Q: The target is a DJ-1/PfpI domain-containing protein from the CS clade: MQAQRDGGRLSAAICATPAVFLQAKGLLDGKKATAHPAFADKLVDQSAVAQRVVVDGRLTTSRGPGTAFEFALELVKQLYSEDKAREVAGPMVLPDGFKV

The starting minibinder is: RYHSAAFLRRLDDGSFVAGAAARRDDGTRVAVWFRSSPRRPSFVAIGSDGREYRVDPDTLRPTEPAPDRYVVIPAQFPDFFNQ

Co-folded model of the target and the binder:
């Protein structure tokens, strides 16, 4: 696969998928990741598993339903722009200090 | 100006769909969303035009014309309620 020639292809996974799909199939390629607490111990690199959203290169991972909004907004930032992510987040009435 | 929503919905089979989306009054849209599959990975790409594209599971590329920028989101969540 010519990943550098695919332009802006990004990869993302949340909940069980970083562990039961990406790590299990050897697709993490050494990147830092997180996963749902029930599966996070299956990740080889444990250095980032406590983070709610982990970005390493073109890969973004997150933990579960409680982090899904953060995950989606991070992907809006990557797919569109930081300004677009803030525009999407504004009407969502997020808690103070919520990182976008 | 945008009209935005964030959503997280559990379906009756224990899977869920989640994402964030916004649409301006002029029809411009921004969206990222995904859905789980308790049995096997779901292979979906979201393009920079806010639309969903089907992805070849072997190449991880869209099987239909898509924007140059997109995110591939394989999703496989266990059924937390019927494990």
């Amino acid at each position: 696969m010519q990943a550098q020639r695919d332009g802006g292809r990004l990869s993302a996974a949340i909940c069980a998928t970083p562990a039961v799909f990406l790590q299990a199939k050897g697709l993490l390629d050494g990147k830092k990741a997180t996963a749902h607490p029930a599966f996070a111990d299956k990740l080889v690199d444990q250095s980032a598993v406590a983070q709610r959203v982990v970005v390493d290169g073109r890969l973004t991972t997150s933990r579960g339903p409680g982090t899904a909004f953060e995950f989606a907004l991070e992907l809006v930032k990557q797919l569109y722009s930081e300004d677009k992510a803030r525009e999407v987040a504004g009407p969502m009435v997020l808690p103070d200090g919520f990182k976008v | 100006r945008y009209h935005s929503a964030a959503f997280l919905r559990r379906l009756d089979d224990g899977s869920f769909v989640a994402g964030a989306a916004a649409r301006r009054d002029d029809g411009t849209r921004v969206a990222v969303w995904f859905r789980s599959s308790p049995r096997r990975p779901s292979f979906v790409a979201i393009g920079s035009d806010g639309r969903e594209y089907r992805v070849d599971p072997d190449t991880l590329r869209p099987t239909e014309p898509a924007p140059d920028r997109y995110v591939v989101i394989p999703a496989q969540f266990p059924d937390f309620f019927n494990q």

A: All structures and outcomes here are model predictions, not experimental results.

Q: In the binder's second strand, F16 rests against target P65. What does F16→Y do?

A: It gives a poorer predicted binder, with no reliable pose. The added hydroxyl may suit this nonpolar contact badly. The starting design remains the baseline.

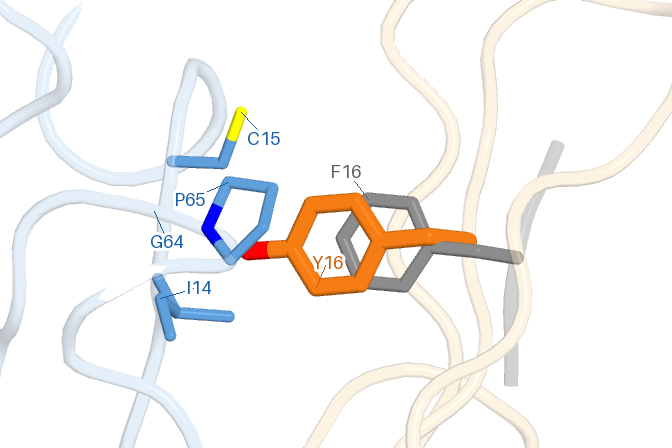
F16→Y near target C15 and P65, with the old side chain gray, the new one orange and target residues blue. Each close-up shows one of several predicted models, with close polar atoms joined by dashes; the text counts only contacts that most of the models share.

Q: What about L60→I/F77→W, in the loops? L60 grazes target R9, while F77 lies against target I14 and C15.

A: This variant is far less likely to bind, by the model, and cannot be placed confidently. Tryptophan may be too bulky, but either replacement could be responsible.

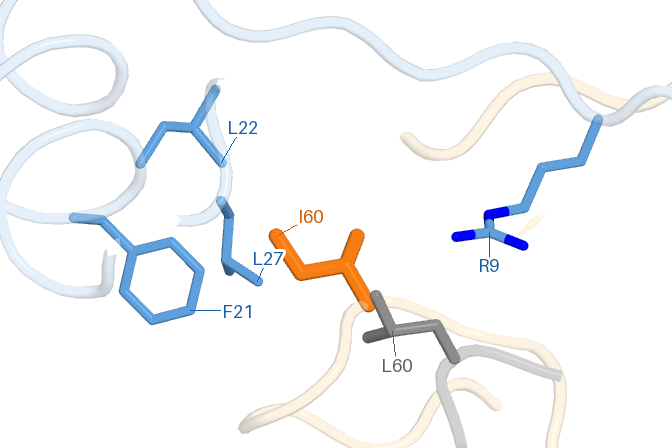
L60→I near target R9, F21 and L22.

Q: V30, in strand 3, sits among target V76, Y80 and V88. How does V30→R fare?

A: It is predicted to destabilize the complex greatly. No dependable pose emerges, plausibly because a long, charged side chain fits poorly in this hydrophobic patch.

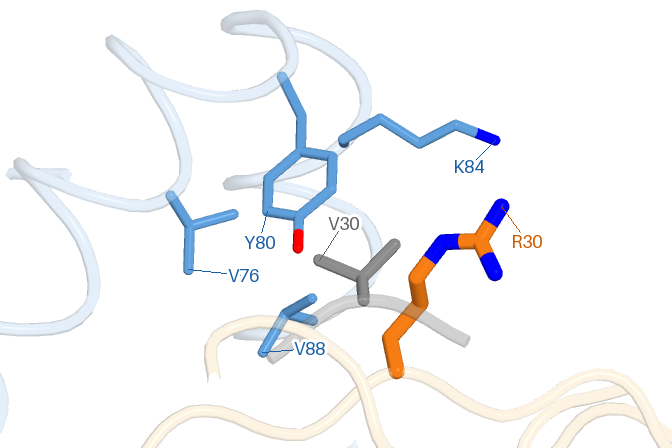
V30→R laid onto the earlier pose, near target V76, Y80 and V88.

Q: And S4→A/P78→F? In strand 1, S4 touches target V88 and P91 and hydrogen-bonds to the V88 backbone. Loop residue P78 meets target A16 and F39.

A: The result is a much poorer predicted binder of uncertain placement. Losing either serine's hydrogen bond or proline's rigidity could contribute.

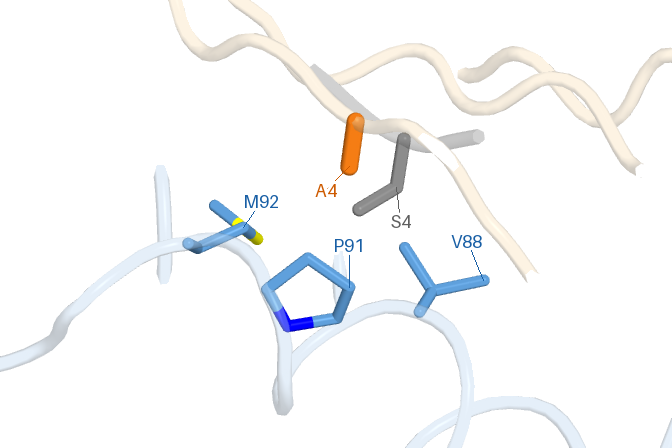
S4→A near target V88, P91 and M92.

Q: Loop residue R69 contacts target G8 and L79 and hydrogen-bonds to the backbone of target Q78. What happens with R69→L?

A: The model makes binding far less likely and settles on no pose. Leucine's side chain cannot supply that hydrogen bond, which may explain it.

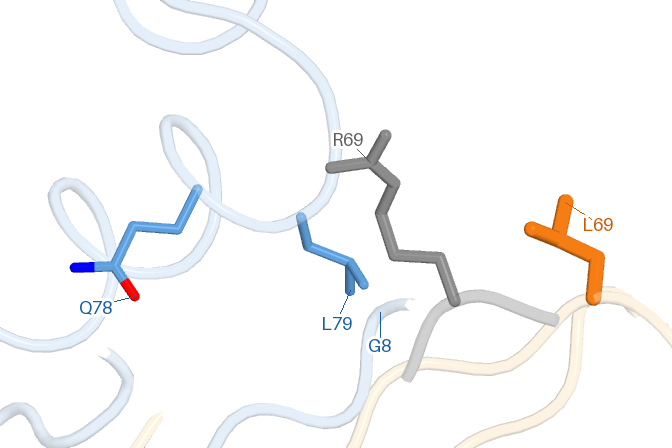
R69→L laid onto the earlier pose, near target G8, Q78 and L79.

Q: What of I73→H, where strand 6 presses against target A12 and F71?

A: Strong destabilization is predicted, without a trustworthy pose. Polar histidine probably substitutes badly for isoleucine on this greasy surface.

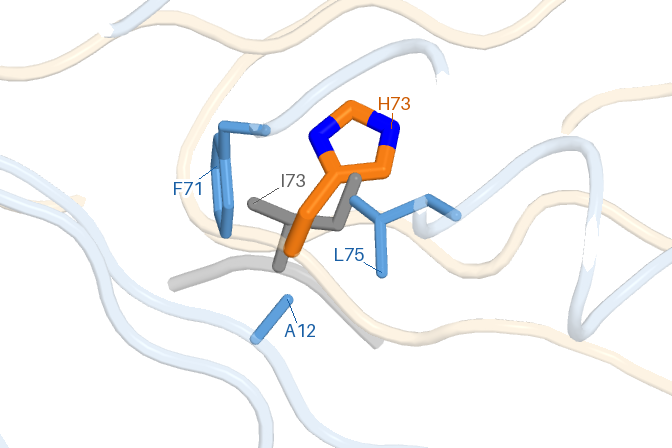
I73→H near target A12, F71 and L75.

Q: How about A6→M/F77→Y? A6, in strand 1, touches target F69 and M92, and F77 meets target I14 and C15.

A: The pair is predicted to stabilize the complex and becomes the baseline. M6 keeps alanine's partners and adds target L73 and V88, while Y77 makes no consistent contact. Methionine plausibly fills hydrophobic space, though its effect is not isolated.

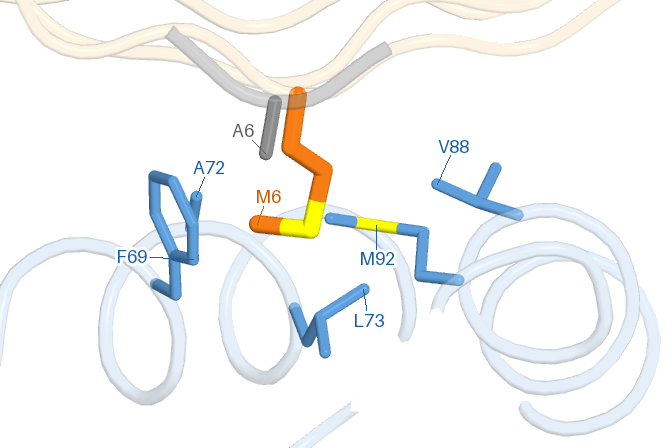
A6→M among target F69, L73, V88 and M92.

Q: In strand 6, V72 makes backbone hydrogen bonds with target L10 and A12, and P74 only brushes target A12, A13 and T17. What does V72→T/P74→I do?

A: It yields a better predicted binder, and both replacements are carried forward. T72 keeps those bonds. The I74 backbone pairs with target A12 and I14 and bonds to target T17, while its side chain meets target T17 and F21. Proline lacks a backbone NH, so replacing it may extend strand pairing, though T72 could also contribute.

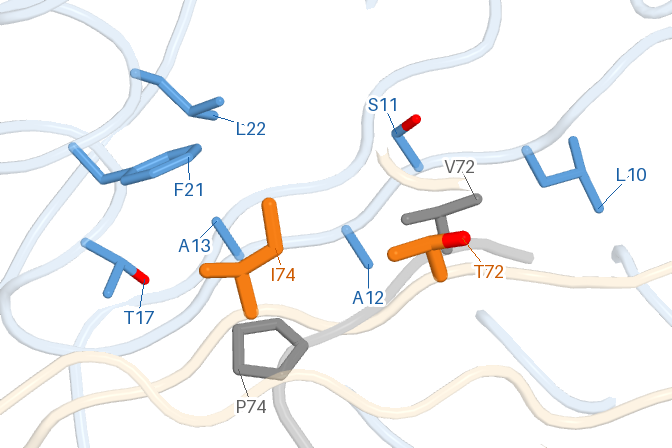
V72→T/P74→I beside target L10, A12, T17 and F21.

Q: And F7→W/R29→L, in strands 1 and 3? The old residues scarcely reach target F69 and Y80, respectively.

A: By the model, this variant is much less likely to bind. Neither new residue holds a contact, and the binder shifts, with M6 losing target L73 and M92. The harm may be indirect, through how the sheet sits.

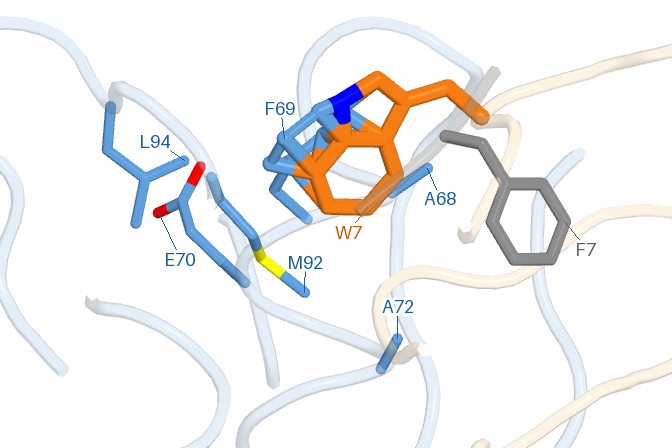
F7→W near target F69 and M92.

Q: F16 now touches target C15 and P65, and loop residue F80 meets target H36, A38 and F39. What follows from F16→N/F80→T?

A: The complex is predicted to be destabilized. N16 has no lasting contact and T80 only skims target H36, suggesting that small polar groups cannot replace the rings' packing.

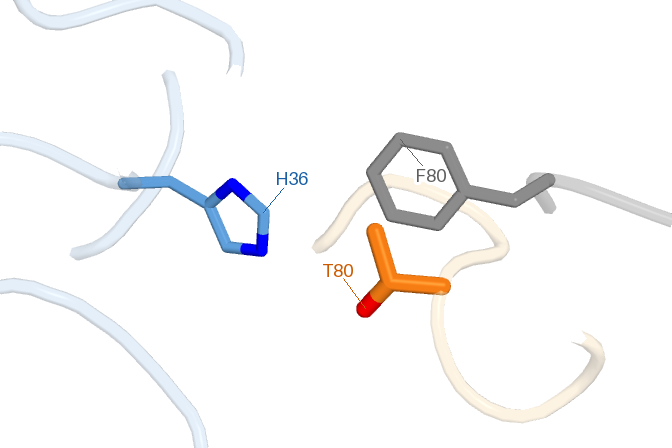
F80→T near target H36, with the old binder laid onto the new pose.

Q: What about A75→Y/Y77→L? A75, in strand 6, grazes target I14 and T17, and Y77 now lies against target C15, H36 and P65.

A: It is a far poorer predicted binder. Y75 reaches target I14 and C15, but L77 retains only a faint touch on C15, and binder I74 loses its bond to target T17. The new packing apparently cannot offset these losses.

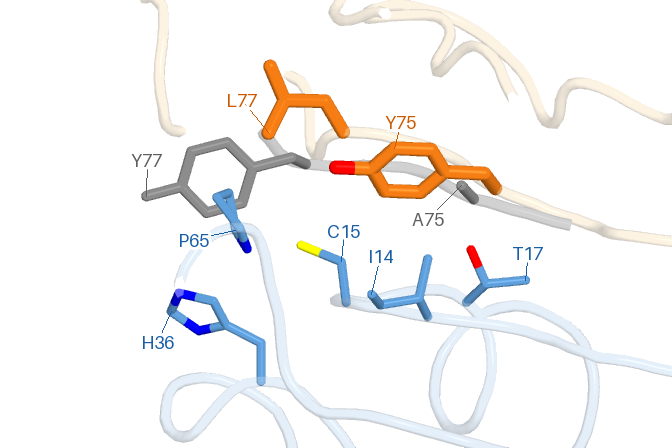
A75→Y/Y77→L near target I14, C15, H36 and P65.

Q: In strand 2, A22 hardly reaches target V88. How does A22→L fare?

A: Binding becomes more likely, by the model, making this the baseline. L22 rests against target E87, and binder R69 gains contact with target L79. The longer side chain probably bridges a gap to the glutamate's nonpolar stem.

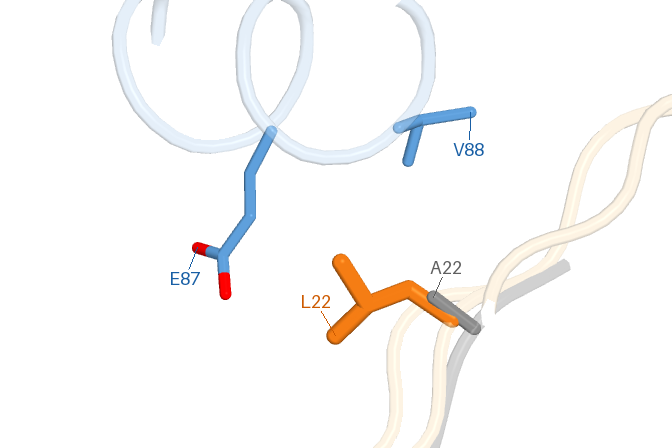
A22→L near target E87 and V88.

Q: And F16→Q/A75→S, with F16 against target C15 and P65, and A75 brushing target I14 and T17?

A: The pair is predicted to destabilize the complex. Q16 just skims target P65, while S75 stays as peripheral as alanine. Losing the ring is a plausible cause, though not an isolated one.

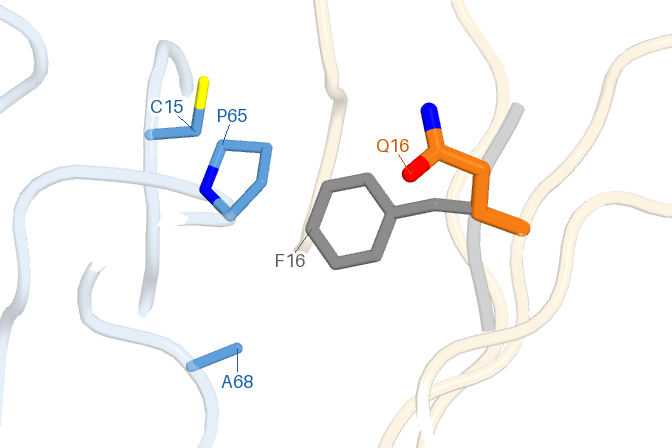
F16→Q near target C15, P65 and A68.

Q: What does I74→V/A75→V do? I74 bonds to target A12, I14 and T17 and touches target F21, while A75 lightly meets I14 and T17.

A: It makes a poorer predicted binder. V75 packs against target I14, but V74 keeps only the A12 bond, although its packing persists. Weaker strand pairing may be the cost.

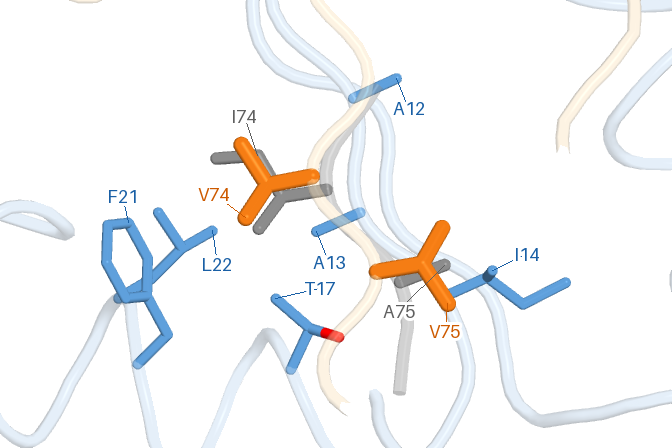
I74→V/A75→V beside target A12, I14, T17 and F21.

Q: L22 touches target E87, and F34, in strand 3, meets target I14 and F71. What about L22→T/F34→W?

A: The model finds this less likely to bind. W34 adds target A68 and A72, but T22 only grazes target V88, and binder G47 and G50 lose their hydrogen bonds to target Y80. The larger ring may displace the sheet, or leucine may be missed.

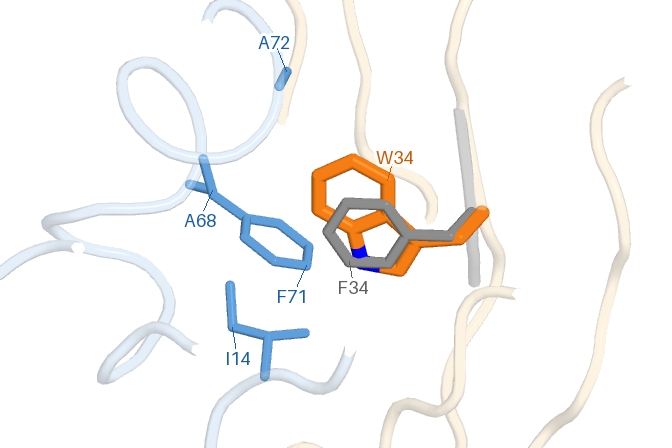
F34→W among target I14, A68, F71 and A72.

Q: How does F16→L/R24→Q fare? F16 covers target C15 and P65, and R24, also in strand 2, forms a salt bridge with target E87.

A: Destabilization is predicted. L16 keeps only target P65, and Q24 scarcely reaches target K84 and E87. Reduced packing and the lost charge pair could both matter.

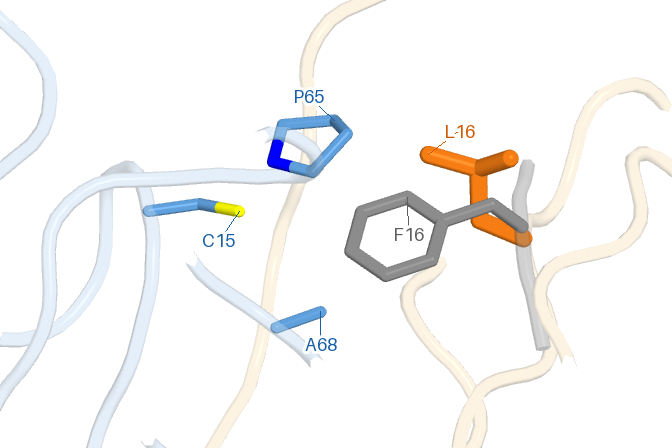
F16→L near target C15, P65 and A68.

Q: And S4→A/M6→A? S4 hydrogen-bonds to the backbone of target V88, and M6 sits among target F69, L73, V88 and M92.

A: This is a poorer predicted binder. A4 touches target P91 without that bond, and A6 retains only target F69 and M92. Both losses may loosen strand 1.

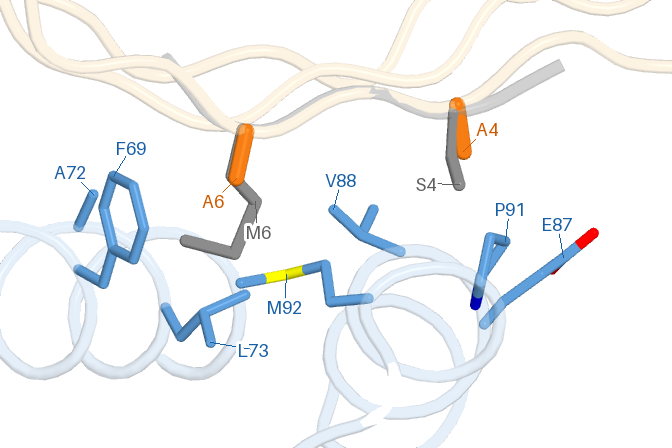
S4→A/M6→A near target F69, L73, V88, P91 and M92.

Q: Which design is best overall?

A: The baseline carrying A6→M/A22→L/V72→T/P74→I/F77→Y, a far better predicted binder than the start, with a confidently modelled interface: RYHSAMFLRRLDDGSFVAGAALRRDDGTRVAVWFRSSPRRPSFVAIGSDGREYRVDPDTLRPTEPAPDRYVTIIAQYPDFFNQ

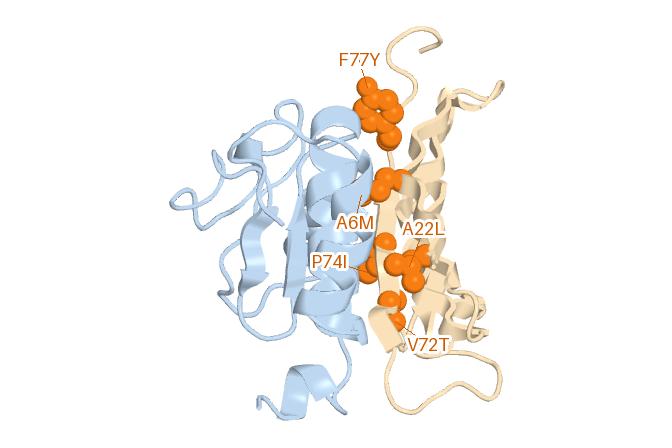
The final complex, with the target pale blue, the binder pale orange and side chains that differ from the start as orange spheres.

Q: What does this target want from a binder?

A: The predictions favor a strand that pairs with the backbone of target L10, A12 and I14, here through binder T72 and I74, with nonpolar I73 between them. They also favor hydrophobic side chains on the target's helices: binder M6 against F69 and L73, V30 against V76 and Y80, and L22 against E87. Rings at binder positions 16, 77 and 80 cover target C15, H36, F39 and P65, while binder S4, R24 and R69 supply polar links. Several of these preferences rest on paired replacements, so individual credit is uncertain.

The predictions argue against charged or polar groups at binder positions 16, 30 and 73, against giving up hydrogen bonds to the target's backbone, and against added bulk that gains local contacts while disturbing others.